The target was a DUF413 domain-containing protein from Oceanospirillales.

Target sequence: MSQIQAKSFETSKKFFDDANFPRGFQRSGDFTRQQADILENMGDALKSLHEGTREAATDEEVRFVDFCQQKLEPINAVERAWAAYCKALARKQIYFTASSSASEADYENTETDD

Starting nanobody (VHH), numbered sequentially along the chain: EVQLVESGGGVVQPGGSLRLSCAASGFTFVPLYSEWVRQAPGKGPEWVSSIILLSNEIWYADSVKGRFTISRDNSKNTLYLQMNSLRPEDTALYYCARGLFLGGLKGGRTFDYSSQGTLVTVSS

Folding the sequences together gives this model.
């Protein structure tokens, strides 16, 4: 049976991450306007595809999953927006355990600071 | 089952080098980041370096910057730590860890997976 071409990254919900981005994606300083729009409109689908709870159904979605599995470099706006989101989220989630030293480790981001 | 297995530890003289490896298996999806953490005898855990897997952004603790290099091989699902110019204070149990997505809108810490650790001893 031929696969019926569906619209890629369809979702019934806008995507938000208020705990990490309380002013939304557009006002966070981490994303371009285009990236923020992509995240809001597609982010639920992108997250589900990345986590494997949603099966890829289009060629664009198959490529996106391959990008999430680090088999491919990002080549389009959707993949770059998702990479930017994962980068911004990872920065907030990096765990530092210093119970006995209470002292800090100074961090220097030498690559990207946009 | 998710496993992180590290190797490459040992005894080395000050000024020497070691390369640690951490091979991952059993993950159903790529986590947000991977990192090296160390714990010196009698001390709490100390973060060493992180790599954000989809963007290749890399961070180092000041204590190791310029001496240690984190890297990865995606085809082997393996994380590396090249440690140069080792000092006695680098003596510690080194282990790797991975951060996953938090399951939704709250944005708190995800649960981490960490390895057992490999001992690095730097002594004359």
């Amino acid at each position: 049976m031929s696969q019926i071409q569906a619209k890629s990254f369809e979702t019934s919900k806008k995507f938000f991450d208020d705990a990490n981005f309380p002013r939304g994606f557009q006002r966070s300083g981490d994303f371009t306007r285009q990236q923020a729009d992509i995240l809001e409109n597609m982010g639920d689908a992108l997250k589900s595809l990345h986590e494997g709870t949603r099966e890829a159904a289009t060629d664009e979605e198959v490529r996106f999953v391959d990008f999430c599995q680090q088999k491919l470099e990002p080549i389009n706006a959707v993949e770059r927006a998702w990479a930017a989101y994962c980068k911004a989220l990872a920065r907030k989630q990096i765990y530092f355990t210093a119970s006995s030293s209470a002292s800090e480790a100074d961090y220097e981001n030498t690559e990207t600071d946009d | 089952e998710v496993q992180l297995v590290e190797s490459g530890g040992g005894v080395v003289q000050p000024g020497g080098s070691l390369r640690l490896s951490c091979a991952a298996s059993g993950f159903t999806f790529v986590p947000l980041y991977s990192e090296w953490v160390r714990q010196a005898p009698g001390k709490g855990p100390e973060w060493v370096s992180s790599i954000i897997l989809l963007s290749n952004e890399i961070w180092y603790a000041d204590s190791v910057k310029g001496r240690f290099t984190i890297s990865r091989d995606n085809s082997k699902n393996t994380l590396y730590l090249q440690m140069n110019s080792l000092r006695p204070e680098d003596t510690a149990l080194y282990y790797c860890a991975r951060g996953l997505f938090l399951g939704g809108l709250k944005g708190g810490r995800t649960f981490d997976y960490s390895s057992q650790g490999t001992l690095v001893t730097v002594s004359s």

All structures and changes in binding described here were predicted by computation, and none was measured.

The first design combined Ile52→Asp with Thr110→Ser in the nanobody and ranked far worse than its parent, the starting sequence. Ile52 had rested against target Lys87 and Ala90, whereas Thr110 had only grazed target Gln93. The variant could not be placed confidently, so its contacts were unknown, but a carboxylate probably suited the nonpolar surface around Ala90 poorly.

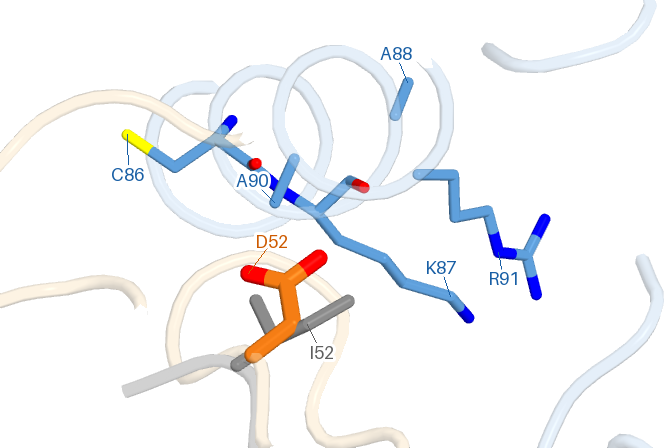
Ile52→Asp laid onto the parent's pose near target Lys87, Ala90 and Arg91, with the old side chain gray, the new one orange and target residues blue. Only one of the repeated predictions is pictured each time, with dashes for its possible hydrogen bonds; only those that persist from model to model count as bonds in the text.

With Ile52→Leu and Leu53→His, predicted affinity fell. Leu52 still met target Lys87 and Ala90, His53 kept the backbone hydrogen bond to target Gln70, and binder Leu102 gained a contact with target Lys47. These contacts did not explain the decline.

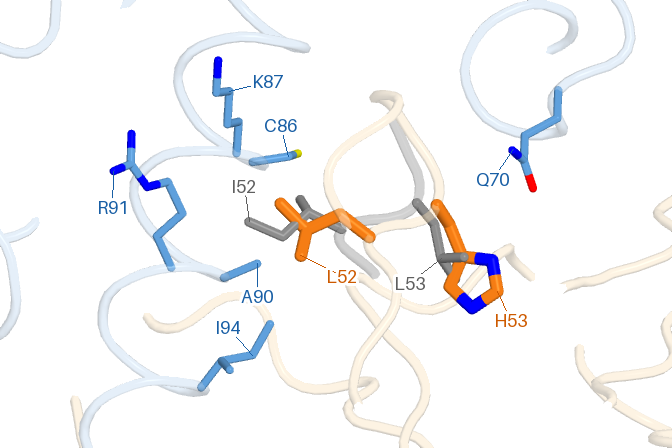
Ile52→Leu and Leu53→His beside target Gln70, Lys87 and Ala90.

Glu57→Arg together with Asp112→Glu ranked far worse and gave no reliable model of the complex. Glu57 had formed salt bridges with target Lys87 and Arg91, while Asp112 had no steady partner on the target. Charge reversal was the likelier cause, since arginine would face two positive side chains.

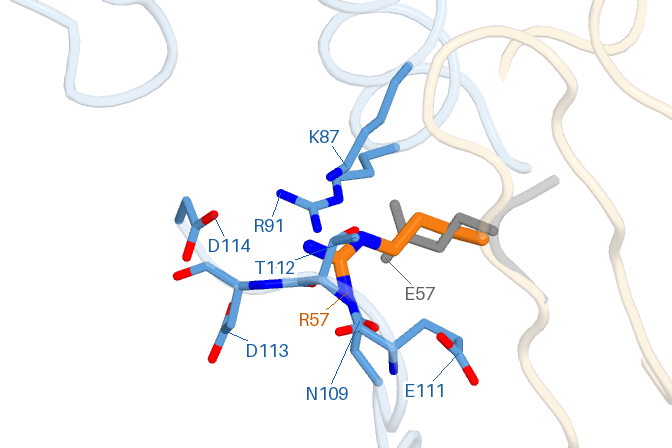
Glu57→Arg laid onto the parent's pose near target Lys87 and Arg91.

Pairing Ile52→Asp with Trp59→Leu lowered predicted affinity sharply, leaving the binding geometry uncertain. In the parent, Ile52 had covered target Lys87 and Ala90, and Trp59 had lain against target Arg91 and Ile94. Introducing a charge and removing a broad aromatic ring plausibly weakened adjoining contacts along one helix.

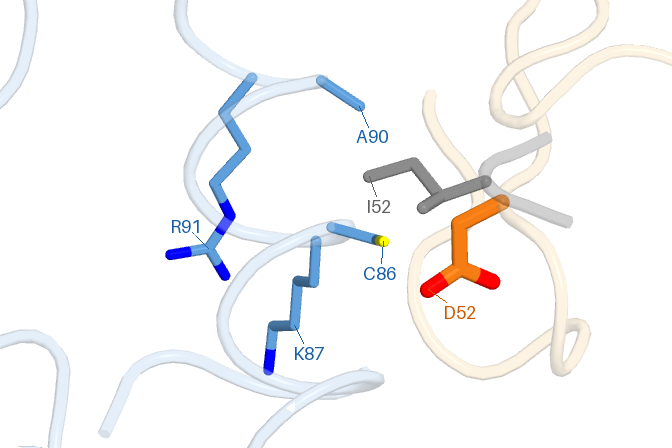
Ile52→Asp superimposed on the parent's pose beside target Cys86, Lys87, Ala90 and Arg91.

The design carrying Val30→Gln and Glu35→Trp ranked far worse and could not be positioned with confidence. Val30 had made a backbone hydrogen bond to target His50 and touched target Cys68, Gln69 and Gln70; Glu35 had only just reached target Ile94. Either glutamine's polarity or tryptophan's bulk could have been responsible.

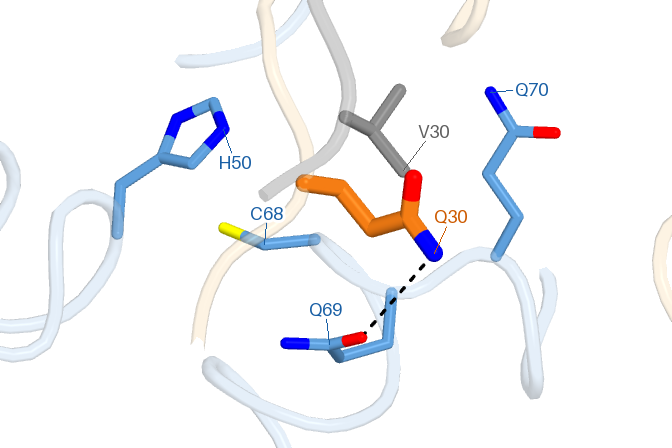
Val30→Gln with target His50, Cys68, Gln69 and Gln70.

Val30→Leu with Ile52→Asp produced a large fall in predicted affinity. No dependable structure showed whether leucine kept valine's contacts around target His50 and Gln70. As in the earlier Asp52 designs, loss of the hydrophobic contact with target Lys87 and Ala90 was a suspect, although that substitution was never made alone.

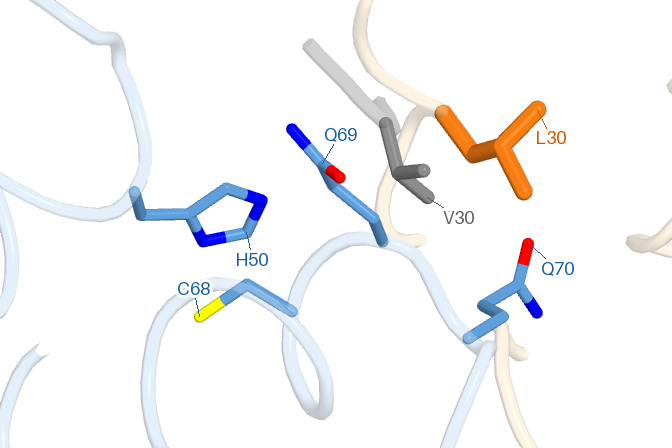
Val30→Leu laid onto the parent's pose near target His50 and Cys68 to Gln70.

Tyr33→Val and Gly99→Thr ranked better, and this design became the parent. Tyr33 had contacted target Ala90, Gln93 and Ile94. The smaller valine retained Gln93 and Ile94, and Thr99 reached Gln93 from a position that had made no steady contact. The nanobody also shifted: its Glu35 now touched and hydrogen-bonded to target Thr97, its Leu32 gained target Ala90, and its Leu54 lost target Phe67. Removing the ring may have allowed a better seat on the helix, but the two substitutions' contributions could not be separated.

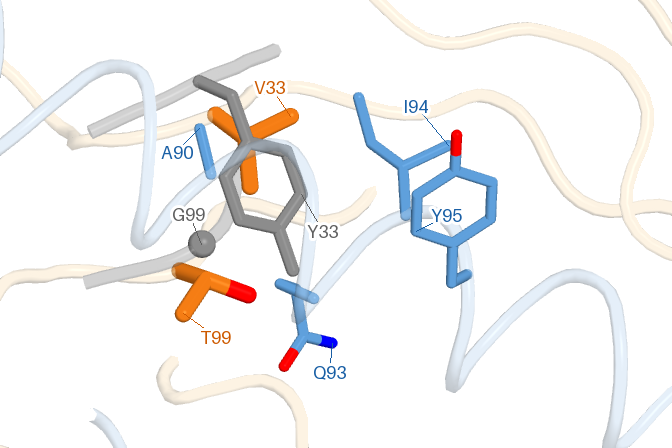
Tyr33→Val and Gly99→Thr with target Ala90, Gln93 and Ile94.

With Leu100→Gly and Gly107→Arg, predicted affinity rose, and both were carried forward. Neither position had a steady target contact before or after. Elsewhere, binder Val33 gained target Ala90 as binder Leu32 lost it, and binder Phe101 picked up target His50. The benefit was presumably indirect, perhaps arising from the conformation of the loop bearing Phe101.

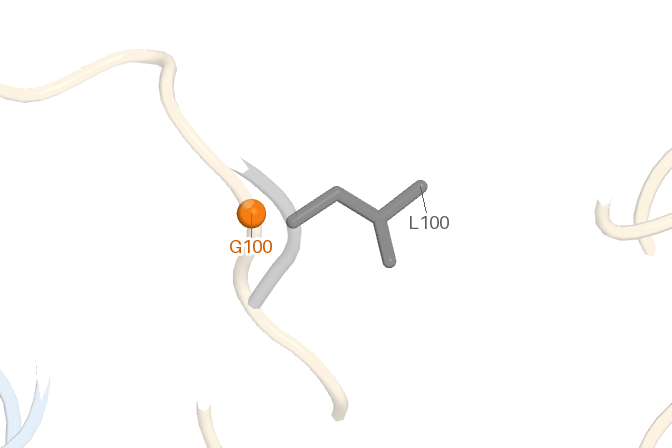
Leu100→Gly, with no target residue close enough to be drawn.

Phe29→Tyr combined with Ser50→Phe ranked far worse than this new parent. Tyr29 kept the contacts with target His50 and Glu51, and Phe50 still met target Ile94. The nanobody moved, however, separating its Val33 from target Gln93 and its Glu35 from target Thr97, hydrogen bond included. A large ring in place of serine may have pushed it out of position, though the added hydroxyl at 29 could also have mattered.

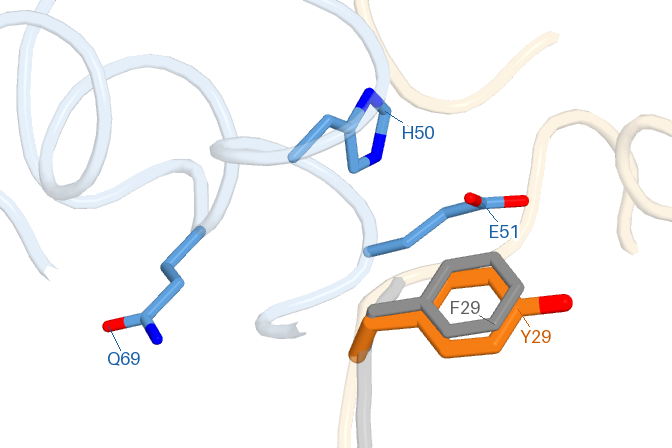
Phe29→Tyr beside target His50, Glu51 and Gln69.

Ile52→Asp and Leu105→Gly lowered predicted affinity. Where Ile52 had spanned target Lys87, Ala90 and Ile94, aspartate kept only Ala90 and formed no salt bridge with the nearby basic residues. Glycine gave up leucine's contacts with target Lys92, Gln93 and Phe96, and a backbone hydrogen bond between binder Pro45 and target Ala102 disappeared. Reduced nonpolar contact at both substituted sites was a reasonable explanation.

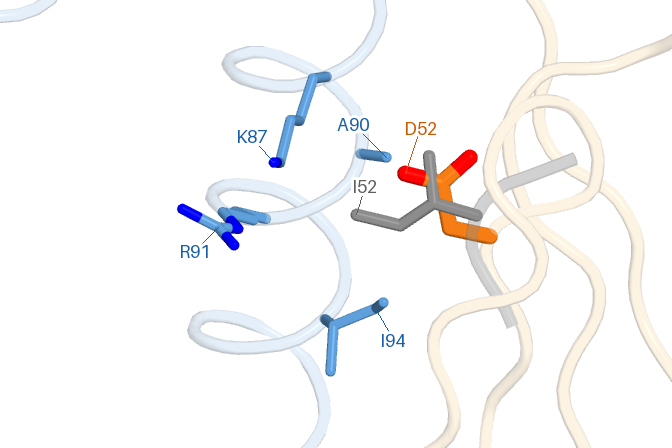
Ile52→Asp with target Lys87, Ala90, Arg91 and Ile94.

A design with Trp59→Leu and Gly103→Arg ranked far worse. Tryptophan had covered target Arg91 and Ile94, but leucine scarcely reached Ile94, and Arg103 lost glycine's marginal contact with target Asn20. Binder Val33 also parted from target Gln93, and binder Glu35 from target Thr97. The poor ranking of both Leu59 designs suggested that this site needed the breadth of the indole as well as its hydrophobicity.

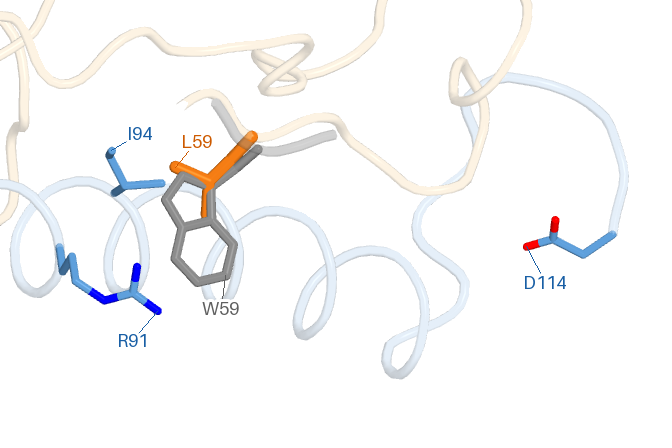
Trp59→Leu near target Arg91 and Ile94.

When Ser50→Gly was joined by Phe101→Arg, predicted affinity fell steeply. Phe101 had nestled among target Lys47, His50, Glu51, Trp82, Tyr85, Cys86 and Leu89, whereas arginine merely brushed Glu51. Gly50 lost serine's contact with target Ile94, and binder Pro45 lost its bond to target Ala102. New contacts with target Phe67, Gln70 and Lys47 did not compensate. The larger cost was probably at 101, where a flexible, charged side chain was a poor match for a partly aromatic pocket.

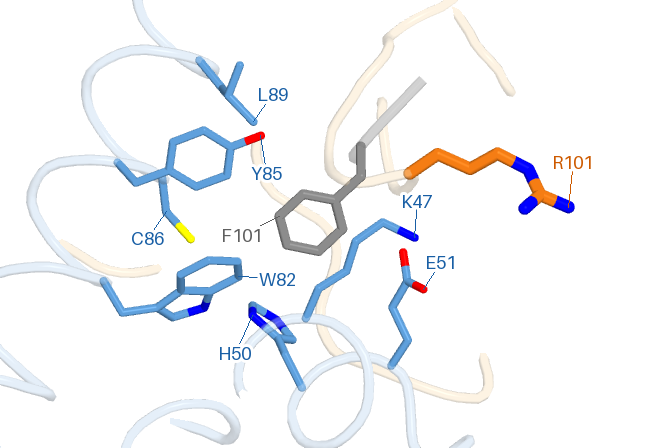
Phe101→Arg among target Lys47, His50, Glu51, Trp82, Tyr85, Cys86 and Leu89.

Glu57→Lys with Leu105→Asp ranked far worse, and no trustworthy arrangement of the complex emerged. Lysine could not reproduce glutamate's salt bridge with target Arg91 and would be expected to repel it. Aspartate was likewise an unlikely replacement for leucine against target Lys92, Gln93 and Phe96.

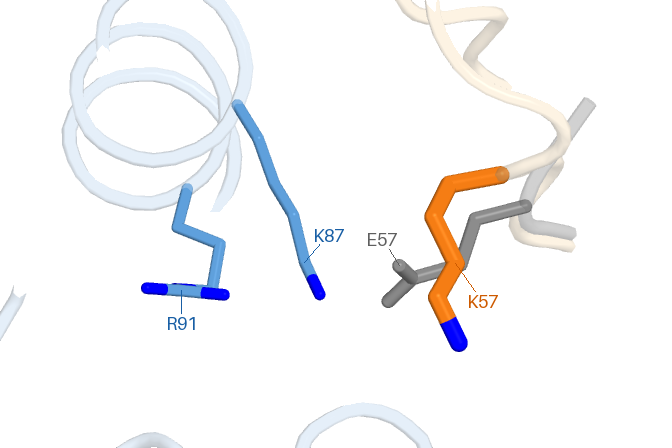
Glu57→Lys with target Lys87 and Arg91.

The combination of Val30→Gln and Glu57→Gln brought a large drop in predicted affinity. Gln30 preserved the backbone hydrogen bond to target His50 but lost valine's contacts with target Gln69 and Gln70. At 57, the salt bridge to target Arg91 gave way to glancing contacts with that residue and target Lys87. Because glutamine is nearly the size of glutamate, this pointed to a role for the charge itself, although the substitution at 30 may have shared the cost.

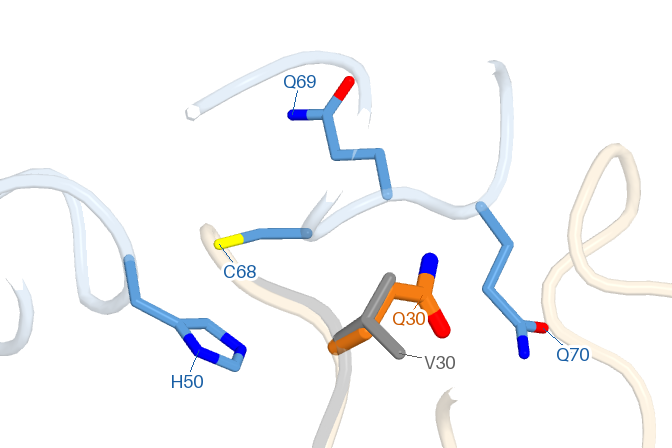
Val30→Gln beside target His50, Gln69 and Gln70.

Glu57→Arg and Leu105→Gly ranked far worse, with the nanobody's placement unresolved. The pair removed both the acid that had engaged target Arg91 and the side chain that had met target Lys92, Gln93 and Phe96. Every replacement of Glu57 had thus accompanied a large decline, consistent with a preference for negative charge there.

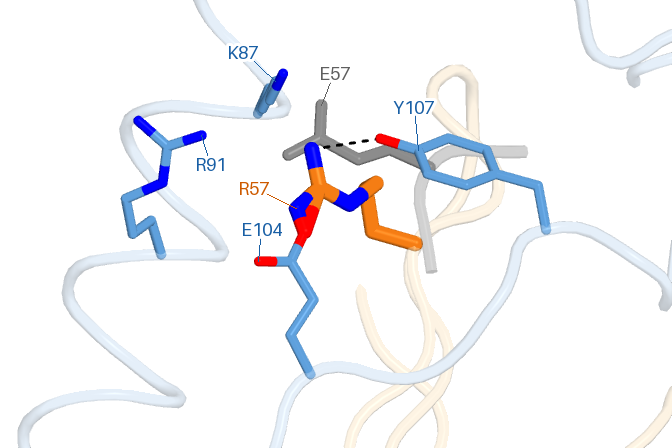
Glu57→Arg near target Lys87 and Arg91.

After Thr28→Asn and Val33→Gln, predicted affinity was much lower. Position 28 exchanged a faint contact with target Glu51 for one with target Gln69, while Gln33 only skimmed target Ala90, Gln93 and Ile94, where valine had sat closely. The nanobody shifted, losing hydrogen bonds from its Glu35, Pro45 and Trp47 to target Thr97, Ala102 and Ser101, respectively, although its Arg72 bonded to target Gln70 and its Arg109 met target Gln93. Taken with the earlier replacement of tyrosine, this suggested that position 33 suited a compact, nonpolar residue.

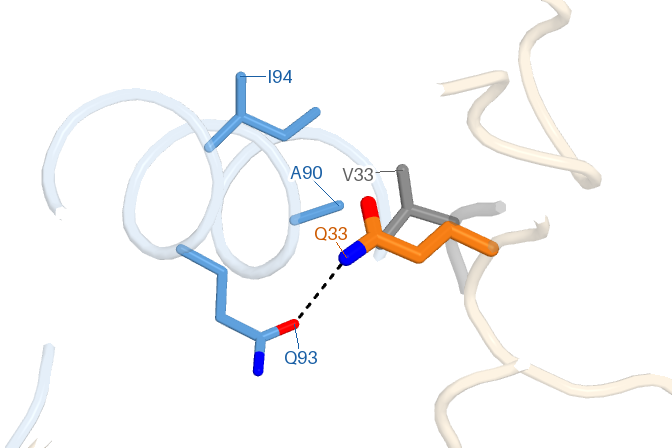
Val33→Gln with target Ala90, Gln93 and Ile94.

Pro31→Ala with Gly103→Asn ranked better, and both were kept. Position 31 had no steady target contact in either form, and Asn103 lightly touched target Ala19 as well as Asn20, which glycine had already grazed. Binder Val30 took over target His50 and Glu51 from binder Phe29 while losing its backbone hydrogen bond to His50, and binder Leu54 regained target Phe67. Releasing proline's backbone constraint may have let the loop resettle, but neither substitution could be credited alone.

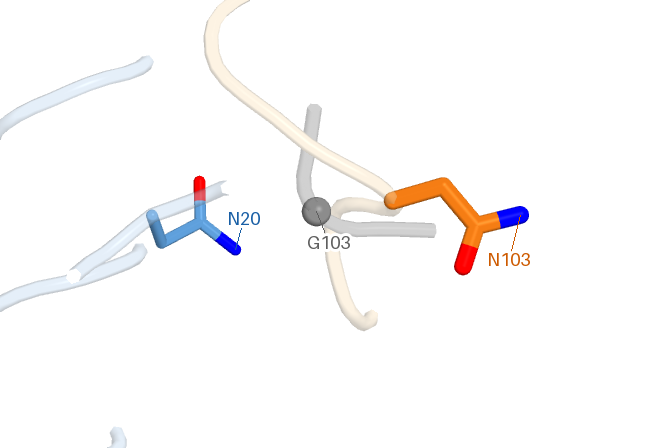
Gly103→Asn beside target Asn20.

This design was the best overall and ranked far better than the start, with a confidently predicted interface. It carried Pro31→Ala, Tyr33→Val, Gly99→Thr, Leu100→Gly, Gly103→Asn and Gly107→Arg.

Final sequence: EVQLVESGGGVVQPGGSLRLSCAASGFTFVALVSEWVRQAPGKGPEWVSSIILLSNEIWYADSVKGRFTISRDNSKNTLYLQMNSLRPEDTALYYCARTGFLNGLKRGRTFDYSSQGTLVTVSS

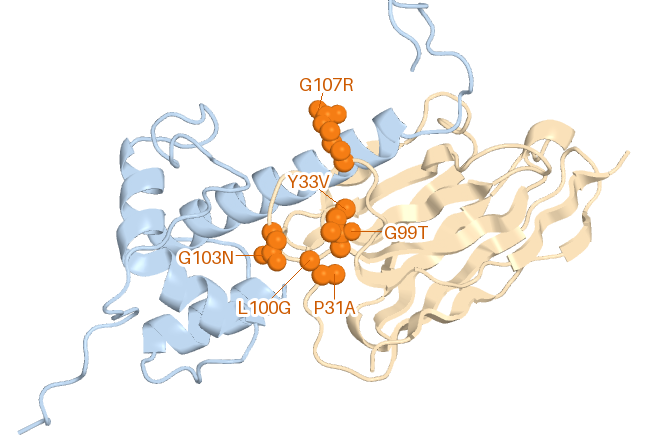
The final complex, with the target pale blue, the nanobody pale orange and side chains that differ from the start as orange spheres.

Because substitutions came in pairs, preferences at single positions remained inferences. The predictions favored a largely nonpolar surface against the target helix bearing Ala90, Gln93 and Ile94, formed in the binder by compact Val33, branched Ile52 and broad, aromatic Trp59, with small Ser50 and Thr99 alongside. They also favored an aromatic ring at binder position 101 in the pocket around target Trp82, an acid at 57 opposite target Arg91, and a seating that let binder Glu35 hydrogen-bond to target Thr97. Aliphatic side chains at binder positions 30, 32 and 54 extended the interface, and designs that gave up Leu105 ranked worse. The features to avoid in the binder appeared to be a neutral or positive residue at 57, charge at 52 or 101, long polar side chains at 30 or 33, bulk at 50 and loss of the ring at 59.